The binder covered a patch on a winged helix DNA-binding protein from Alphaproteobacteria, a surface built from helices, the loop between them, and the strands and turn of the neighbouring wing. Basic side chains lay there alongside small polar residues and exposed nonpolar ones. All structures and effects described here came from a structure prediction model, and real binding may differ.

The target sequence was: MTTTSDGEALSDNPVTGTLHTVTKEYFDLTRLIERLHRRLLDVVRNELINNGINQVNAVQAMLLANIGEEEIVIRDLTSRGYYLGSNVSYNIKKLVDLGFLTQTRAPHDKRSFTICLTDKGKQVSELIGTLQGQLAERFVGEIVDVDEVKAGTKLLRRLERSYTDYIDFGDL

The 67-residue minibinder started as: SILDNLSDEEMQELMRAYNEEQREKYYKETGDESAYDMDDDDFSMLILTLSDKGLEELEQFAEEYFQ

Co-folded model of the target and the binder:
């Protein structure tokens, strides 16, 4: 920056082409994330149908798979991004009533609730886990290589952190 | 059935309204002021699990709320 005593450095090469290209690539990525999420849910829905499971939808099945063997505080589901549409407690109550989850008061904060899978919930979780393993075997090495998967995962984790920071603090 | 047809925004609105009504009712019945300090998700879980009819009561509220 060759500035005069007048002080303000103009950004001489905001490379308009580079900024436009970066913006386009970012938009393409965000659209792809949205479409891939919908396609993954379609894959899960087909698996549920093929196995005669009609009590839960694909979003609920993915939640059950993400809980796994954990005992999770319900308040933390929102912060983890495992949000069930519009209201987490409504959807958790439905899954409890259907026998997929149990819920109890949290041992250290009686104003909080924890959840974990029942045996019925574990069956759905294991079905989705098996599906994901099968898809990984089909895709990795044939369609994508392991290094591409690692690079994509790293990119997505950084974006997730950045979105979280933006939501919490309004800063990037 | 009405609950199944709500948009995400409508469900958020419904649950906010339901919690607001239920916090006052819960306080009047129990004297427990913590009903006003609990996180919305925790309070919703409490209210929905007070009886086996928790989801039925929410559905009845929704039918009146969206009339």
């Amino acid at each position: 920056m060759t500035t005069t005593s007048d002080g303000e450095a103009l950004s001489d090469n905001p490379v308009t082409g580079t900024l436009h290209t970066v913006t386009k690539e970012y938009f393409d990525l965000t659209r792809l994330i949205e479409r891939l999420h919908r396609r993954l849910l379609d894959v899960v829905r087909n698996e549920l149908i093929n196995n005669g499971i009609n009590q839960v939808n694909a979003v609920q099945a993915m939640l059950l798979a993400n809980i796994g063997e954990e005992e999770i505080v319900i308040r933390d589901l929102t912060s983890r991004g495992y949000y069930l549409g519009s209201n987490v407690s409504y959807n958790i109550k439905k899954l409890v009533d259907l026998g997929f989850l149990t819920q109890t008061r949290a041992p250290h904060d009686k104003r909080s609730f924890t959840i974990c899978l029942t045996d019925k919930g574990k069956q759905v979780s294991e079905l989705i886990g098996t599906l994901q393993g099968q898809l990984a075997e089909r895709f990795v090495g044939e369609i994508v290589d392991v290094d591409e998967v690692k690079a994509g995962t790293k990119l997505l984790r950084r974006l997730e952190r950045s979105y979280t920071d933006y939501i919490d603090f309004g800063d990037l | 059935s009405i609950l199944d047809n709500l948009s995400d925004e409508e469900m958020q609105e419904l649950m906010r309204a339901y919690n607001e009504e239920q916090r006052e009712k819960y306080y009047k019945e129990t004297g427990d002021e913590s009903a006003y300090d609990m996180d919305d998700d925790d309070f919703s879980m409490l209210i929905l699990t007070l009886s086996d009819k928790g989801l039925e009561e929410l559905e009845q509220f929704a039918e009146e709320y969206f009339q």

Helix 3 of the binder lay across the target's Ile74, Ser89, Ile92 and Phe113, while its N-terminal end and helix 4 met the target's Tyr90 and Lys94. Every residue mentioned with a number of 74 or higher belongs to the target, and the rest to the binder. Each variant was made from, and compared with, the best design up to that point, the working design.

With Met15Asn+Met45Ala introduced, the predicted affinity for the target fell. Met15, in helix 1, had rested against the target's Asn87, and Met45, in helix 3, had reached Ile74, Ser89, Ile92, Gln103 and Phe113. The variant could not be placed reliably. Alanine may have left that largely nonpolar site underfilled, though Asn15 could have contributed.

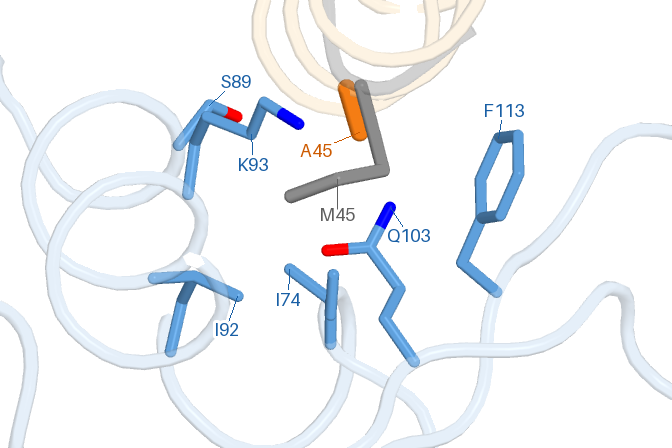
Met45Ala near the target's Ile74, Ile92 and Phe113, with the old side chain gray, the new one orange and target residues blue. In every panel, a dashed line is a polar contact in that particular model; the text follows the consensus of the predictions, so the two can differ.

The Asp4Val+Asp42Glu+Leu55Asn variant was predicted to bind far worse. Asp4, in the N-terminal loop, had formed a salt bridge with the target's Lys94, and Asp42, in helix 3, with Arg75. Leu55, in helix 4, had lain against Tyr90, Lys93 and Lys94. No trustworthy complex emerged, but valine removed a charge and asparagine a nonpolar surface from the same corner, whereas glutamate kept its charge.

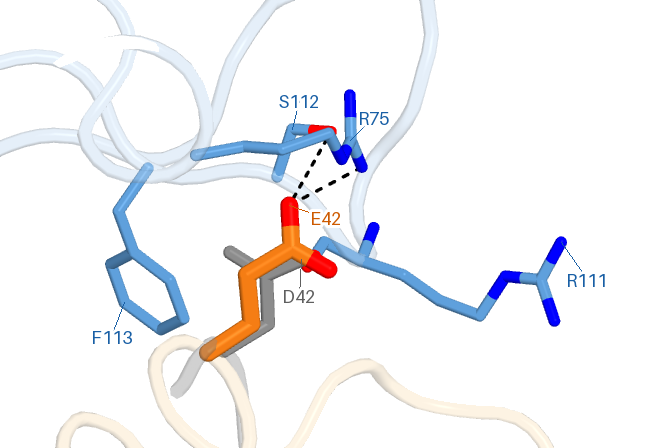
Asp42Glu with the target's Arg75, Arg111, Ser112 and Phe113.

Set against the working design, Met45Asp+Leu46Ile was judged worse in modelled binding. Both helix 3 residues had touched the target's Phe113, and the new arrangement was uncertain. The cost of burying a carboxylate beside Ile74 and Ile92 seemed the likelier cause, although the branched Ile46 was not tested separately.

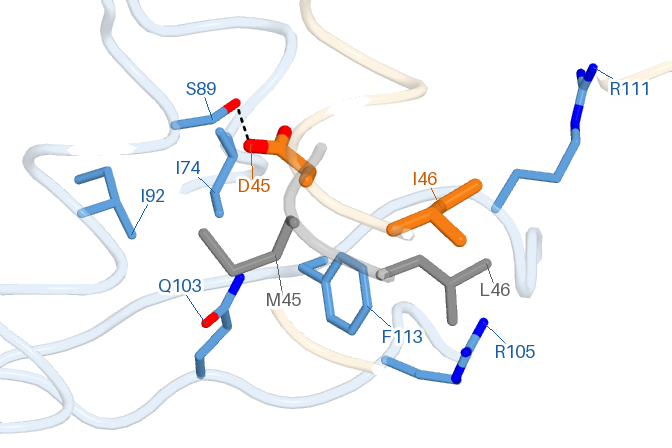
Met45Asp+Leu46Ile with the target's Ile74, Ile92 and Phe113.

The computed interface of Gln12Ile+Leu48Trp+Leu58Ile was far poorer. Gln12 in helix 1 had touched the target's Ser86, Leu48 in helix 3 its Lys93, and Leu58 in helix 4 its Tyr90. The model found no convincing placement. Tryptophan might have crowded the lysine, but either isoleucine could also have been responsible.

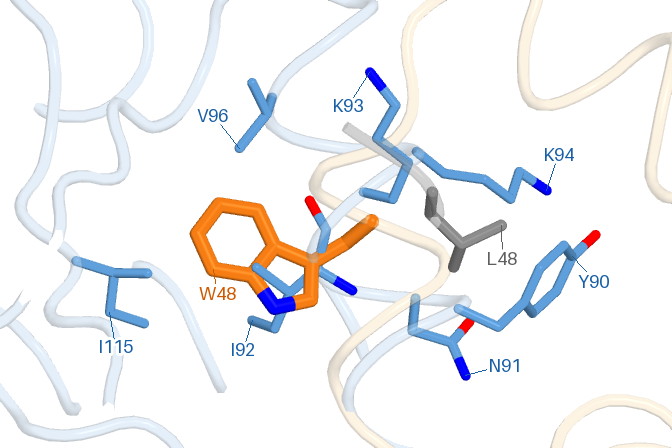
Leu48Trp, overlaid on the earlier pose, near the target's Tyr90, Lys93 and Lys94.

Making Asp41Glu+Asp42Met+Met45Phe was expected to damage recognition of the target severely. Asp41, in helix 3, had touched the target's Val88 and made a backbone hydrogen bond to Ser89. The new contacts could not be established, but Met42 had no charge to offer Arg75, and a rigid ring at 45 may have fitted poorly where methionine could bend.

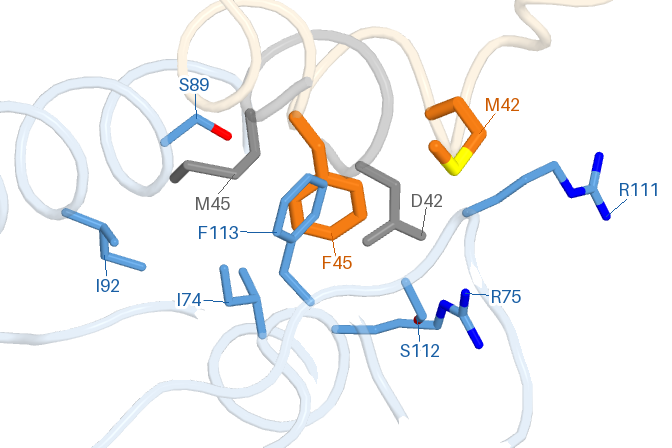
Met45Phe+Asp42Met with the target's Ile74, Arg75, Ile92 and Phe113.

With Asp4Glu+Gln12Leu in place, predicted affinity dropped sharply, and no dependable binding geometry remained. Glutamate could in principle still have paired with the target's Lys94. Leucine replaced a polar side chain beside Ser86, as isoleucine had earlier, which cast suspicion on position 12 without proving it the cause.

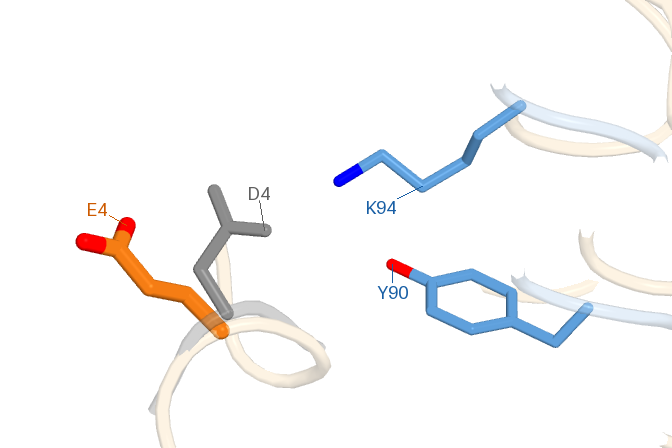
Asp4Glu, overlaid on the earlier pose, with the target's Tyr90 and Lys94.

The Thr49Asp variant came out as a weaker binder in the prediction. Thr49, in helix 3, had leaned on the target's Lys93, so an acid might have looked attractive, yet the complex became uncertain. Perhaps the site, which also bordered Phe113, was too sheltered from water for a charge.

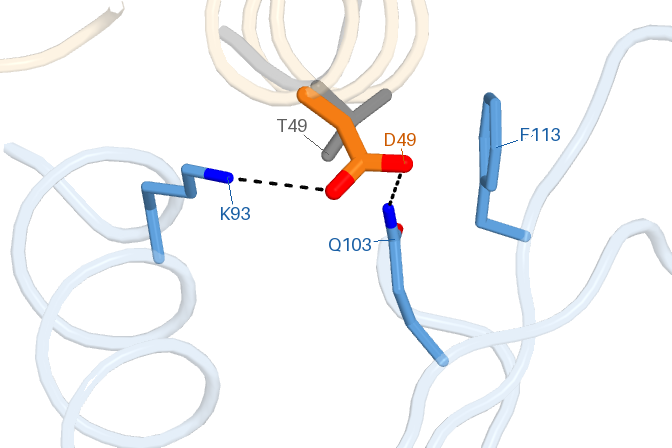
Thr49Asp with the target's Lys93, Gln103 and Phe113.

Compared with the working design, Met38Asp had far worse modelled binding. Met38, in the loop before helix 3, had lain against the target's Arg111, and the variant had no well-defined position on the target. Arginine offers an aliphatic stem as well as a charge, and a nonpolar partner apparently served better here. Another acid in this already acidic stretch of the binder may also have disturbed the loop.

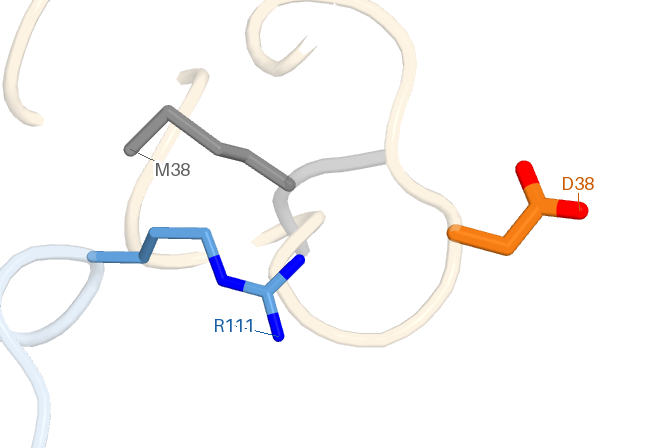
Met38Asp, overlaid on the earlier pose, beside the target's Arg111.

The interface predicted for Leu3Asn+Asp4Lys+Asp41Ser was about as good as the working design's, and the substitutions were not kept. Asn3 and Lys4 gave up the contact with the target's Tyr90 and the salt bridge to Lys94. Ser41 left Val88 but retained the backbone hydrogen bond to Ser89. The binder's Ile2 moved onto Tyr90 and Met11 onto Asn87, possibly compensating. The Lys94 salt bridge thus appeared dispensable, at least in this combination.

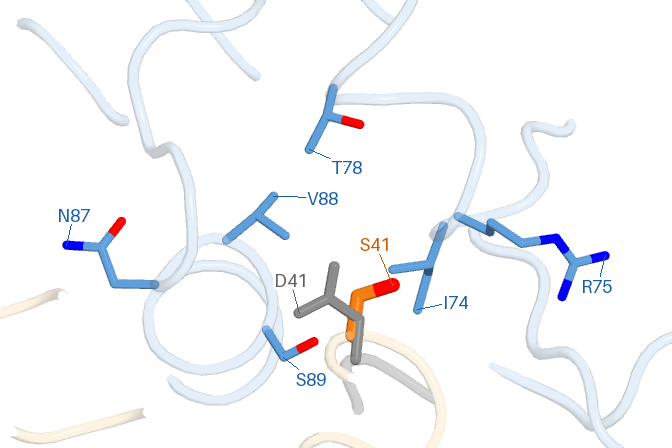
Asp41Ser with the target's Ile74, Val88 and Ser89.

Under Met45Ile+Leu46Gln, recognition of the target was expected to deteriorate. Ile45 held most of methionine's contacts but missed the target's Gln103, while Gln46 stayed against Phe113 and added a hydrogen bond to Arg105. Elsewhere Asp4 bonded to Tyr90 and Leu48 reached Ser89, but Leu58 left Tyr90. These contacts did not clearly explain the loss, though isoleucine's branching suits a helix less well and glutamine is a more polar cover for an aromatic ring.

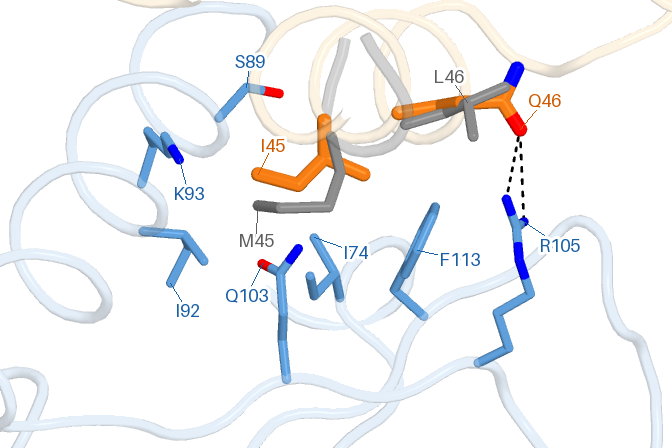
Met45Ile+Leu46Gln with the target's Ile74, Ile92, Arg105 and Phe113.

With Asp41Ala+Met45Leu introduced, predicted affinity rose, and this became the working design. Ala41 let go of the target's Val88 but kept the hydrogen bond to Ser89, which needed only its backbone. Leu45 held Ile74, Ile92, Gln103 and Phe113, exchanging Ser89 for Lys93. Around them, Asp4 bonded to Tyr90 and Asp8 and Met11 engaged Asn87, while Met15, Thr49 and Leu58 lost their earlier contacts. A small uncharged residue and a helix-friendly leucine plausibly seated helix 3 better, but their shares could not be separated.

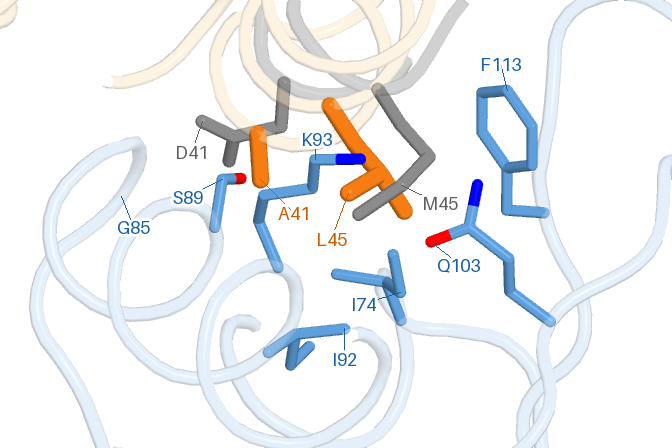
Met45Leu+Asp41Ala with the target's Ile74, Ser89, Ile92 and Phe113.

The Ser34Gln variant was predicted to bind much less well. Ser34, in helix 2, had sat against the target's Arg111, and with glutamine the model could no longer settle on a complex. There may have been room for only a short side chain beside this arginine.

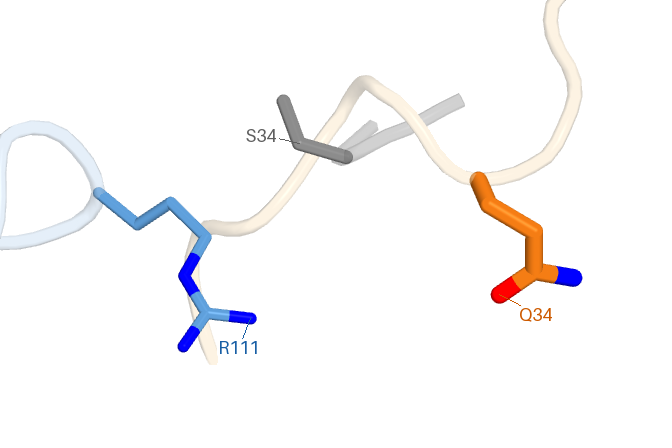
Ser34Gln, overlaid on the earlier pose, beside the target's Arg111.

Against the working design, Asp42Glu was judged better in modelled binding, and it was carried forward. Glu42 kept the salt bridge to the target's Arg75 while giving up aspartate's contacts with Arg111, Ser112 and the Phe113 backbone. Ser34 now hydrogen-bonded to Arg111 and Thr49 touched Phe113, although Gln12 left Leu84 and Leu45 left Gln103. The extra methylene probably let the acid reach Arg75 with less strain. The same substitution had been part of an earlier losing variant, so its companions or that older background had presumably been the trouble.

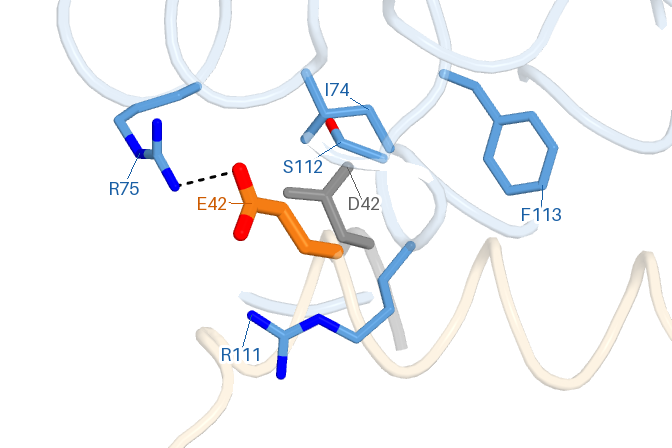
Asp42Glu with the target's Ile74, Arg75, Arg111 and Phe113.

The computed interface of Thr49Ser+Leu58Phe was roughly equal to the working design's, which stayed unchanged. Ser49 preserved threonine's hydrogen bond to the target's Gln103 and its contact with Phe113, suggesting that the methyl group mattered little. Phe58 lay against Tyr90, which leucine had only grazed, but the contacts of Asp4 with Tyr90 and Ser44 with Ser86 disappeared, perhaps cancelling any gain.

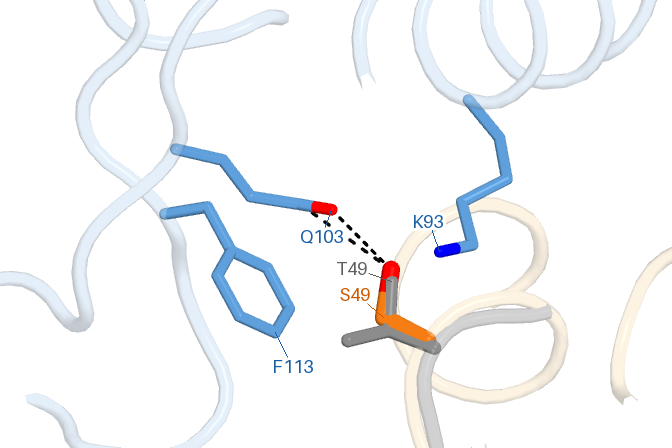
Thr49Ser with the target's Lys93, Gln103 and Phe113.

Making Met38Asp+Glu42Asp+Leu46Glu was expected to impair recognition greatly, and no reliable complex was obtained. It reversed the gain at 42, repeated the unfavorable acid beside the target's Arg111, and put a charge where leucine had covered Phe113. Any of these could have contributed.

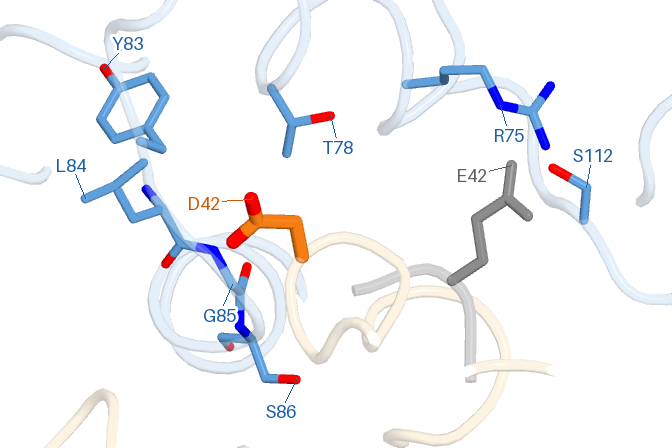
Glu42Asp, overlaid on the earlier pose, with the target's Arg75, Ser86 and Ser112.

With Met38Phe+Glu42Asp introduced, predicted affinity declined. Phe38 still lay against the target's Arg111, as a nonpolar residue might, but Asp42 touched Ser112 and lost the salt bridge to Arg75. That fitted the advantage already seen for glutamate, though a cost from phenylalanine could not be excluded.

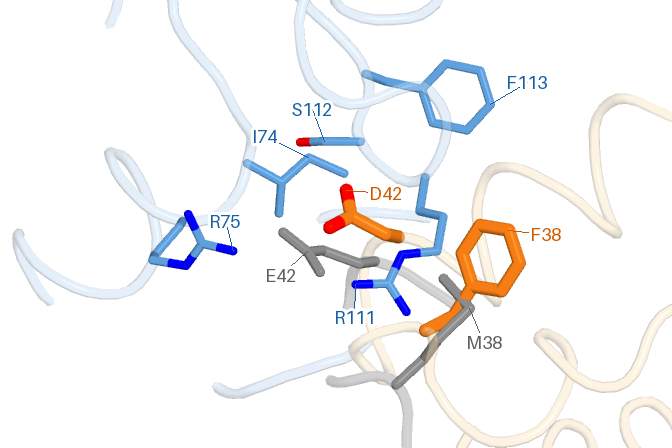
Glu42Asp+Met38Phe with the target's Arg75, Arg111 and Ser112.

The Ala41Ser+Glu42Asp+Thr49Ala variant was a far poorer binder in the prediction. Ser41 bonded to the backbone of the target's Gly85 instead of to Ser89, Asp42 scarcely reached Arg75, and Ala49, lacking a hydroxyl, lost the bond to Gln103 and the contact with Phe113. Hydrogen bonds from Asn19 and Asp40 to Ser86, and from Ser34 to Arg111, also vanished. Serine had been tolerated at 41 before, so the combined loss of polar anchors seemed the better explanation.

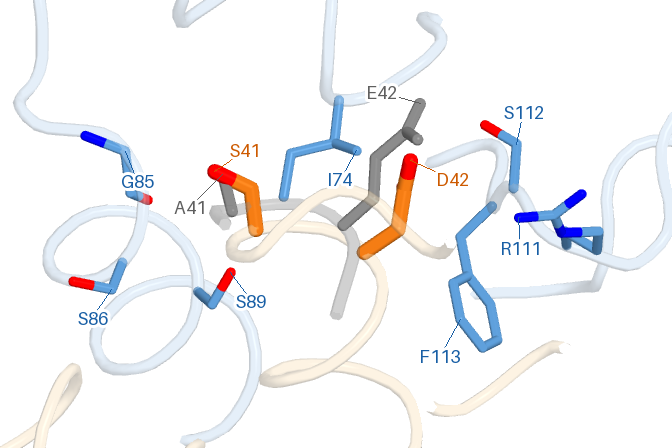
Ala41Ser+Glu42Asp with the target's Gly85, Ser86, Ser89 and Ser112.

Weighed against the working design, Glu21Leu+Gln22Met+Thr49Ser had better modelled binding and took its place. Positions 21 and 22, in helix 1, made no lasting target contact before or after. Ser49 kept the target's Gln103 and Phe113 as partners, and Leu45 lost Lys93, so the contacts did not account for the gain. The new nonpolar residues may have steadied the binder's own fold, but that was not isolated.

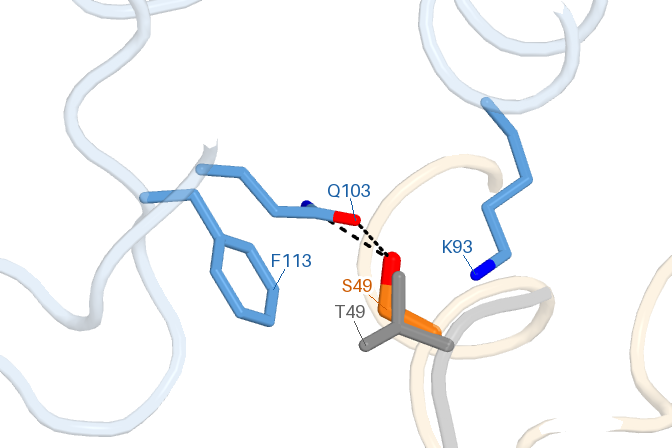
Thr49Ser beside the target's Lys93, Gln103 and Phe113.

The interface predicted for Asp40His+Ala41Met+Leu55Phe was far worse. His40, in helix 3, lost the backbone hydrogen bond to the target's Ser86. Met41 kept Ile74 and Ser89 but traded Gly85 for Val88, and Phe55 retained leucine's partners. Although Leu45 regained Lys93 and Gln103, the hydrogen bonds from Asn19 and Ser44 to Ser86 and from Ser34 to Arg111 were lost. The bulkier residues at 40 and 41 may have pushed the binder off the Ser86 region.

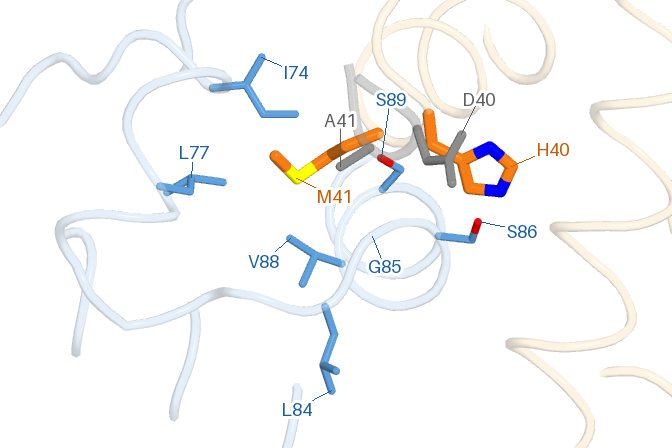
Ala41Met+Asp40His with the target's Ile74, Gly85, Ser86 and Val88.

The best design overall carried Glu21Leu+Gln22Met+Asp41Ala+Asp42Glu+Met45Leu+Thr49Ser. It was predicted to bind far better than the starting design, with a confidently modelled interface.

Its sequence was: SILDNLSDEEMQELMRAYNELMREKYYKETGDESAYDMDDAEFSLLILSLSDKGLEELEQFAEEYFQ

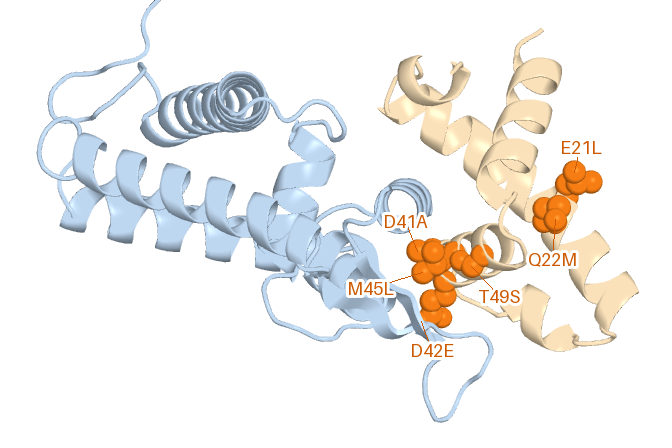
The whole final complex, with the target pale blue, the binder pale orange and side chains that differ from the start as orange spheres.

The predictions favored an interface carried by helix 3. It had leucine at 45 against the target's Ile74, Ile92 and Phe113, leucine at 46 on Phe113, and a small residue at 41, where the backbone bonded to Ser89. Glutamate at 42 was preferred to aspartate for Arg75, and serine or threonine at 49 supplied a hydroxyl for Gln103. The target's Arg111 was best served by a short Ser34 and a nonpolar Met38, with Asp32 providing a salt bridge. Hydrogen bonds from Asn19, Asp40 and Ser44 held Ser86, while Leu48 and Leu55 covered the helix bearing Tyr90, Lys93 and Lys94.

The clearest things to avoid, from single substitutions, were aspartate at 38 or 49 and glutamine at 34. Combined variants also argued, less firmly, against bulk at 40 and 41, nonpolar residues at 12, polar ones at 46, and alanine, aspartate, isoleucine or phenylalanine at 45. Basic as this surface was, the predictions favored a well-placed acid and snug nonpolar contacts over simply adding negative charge.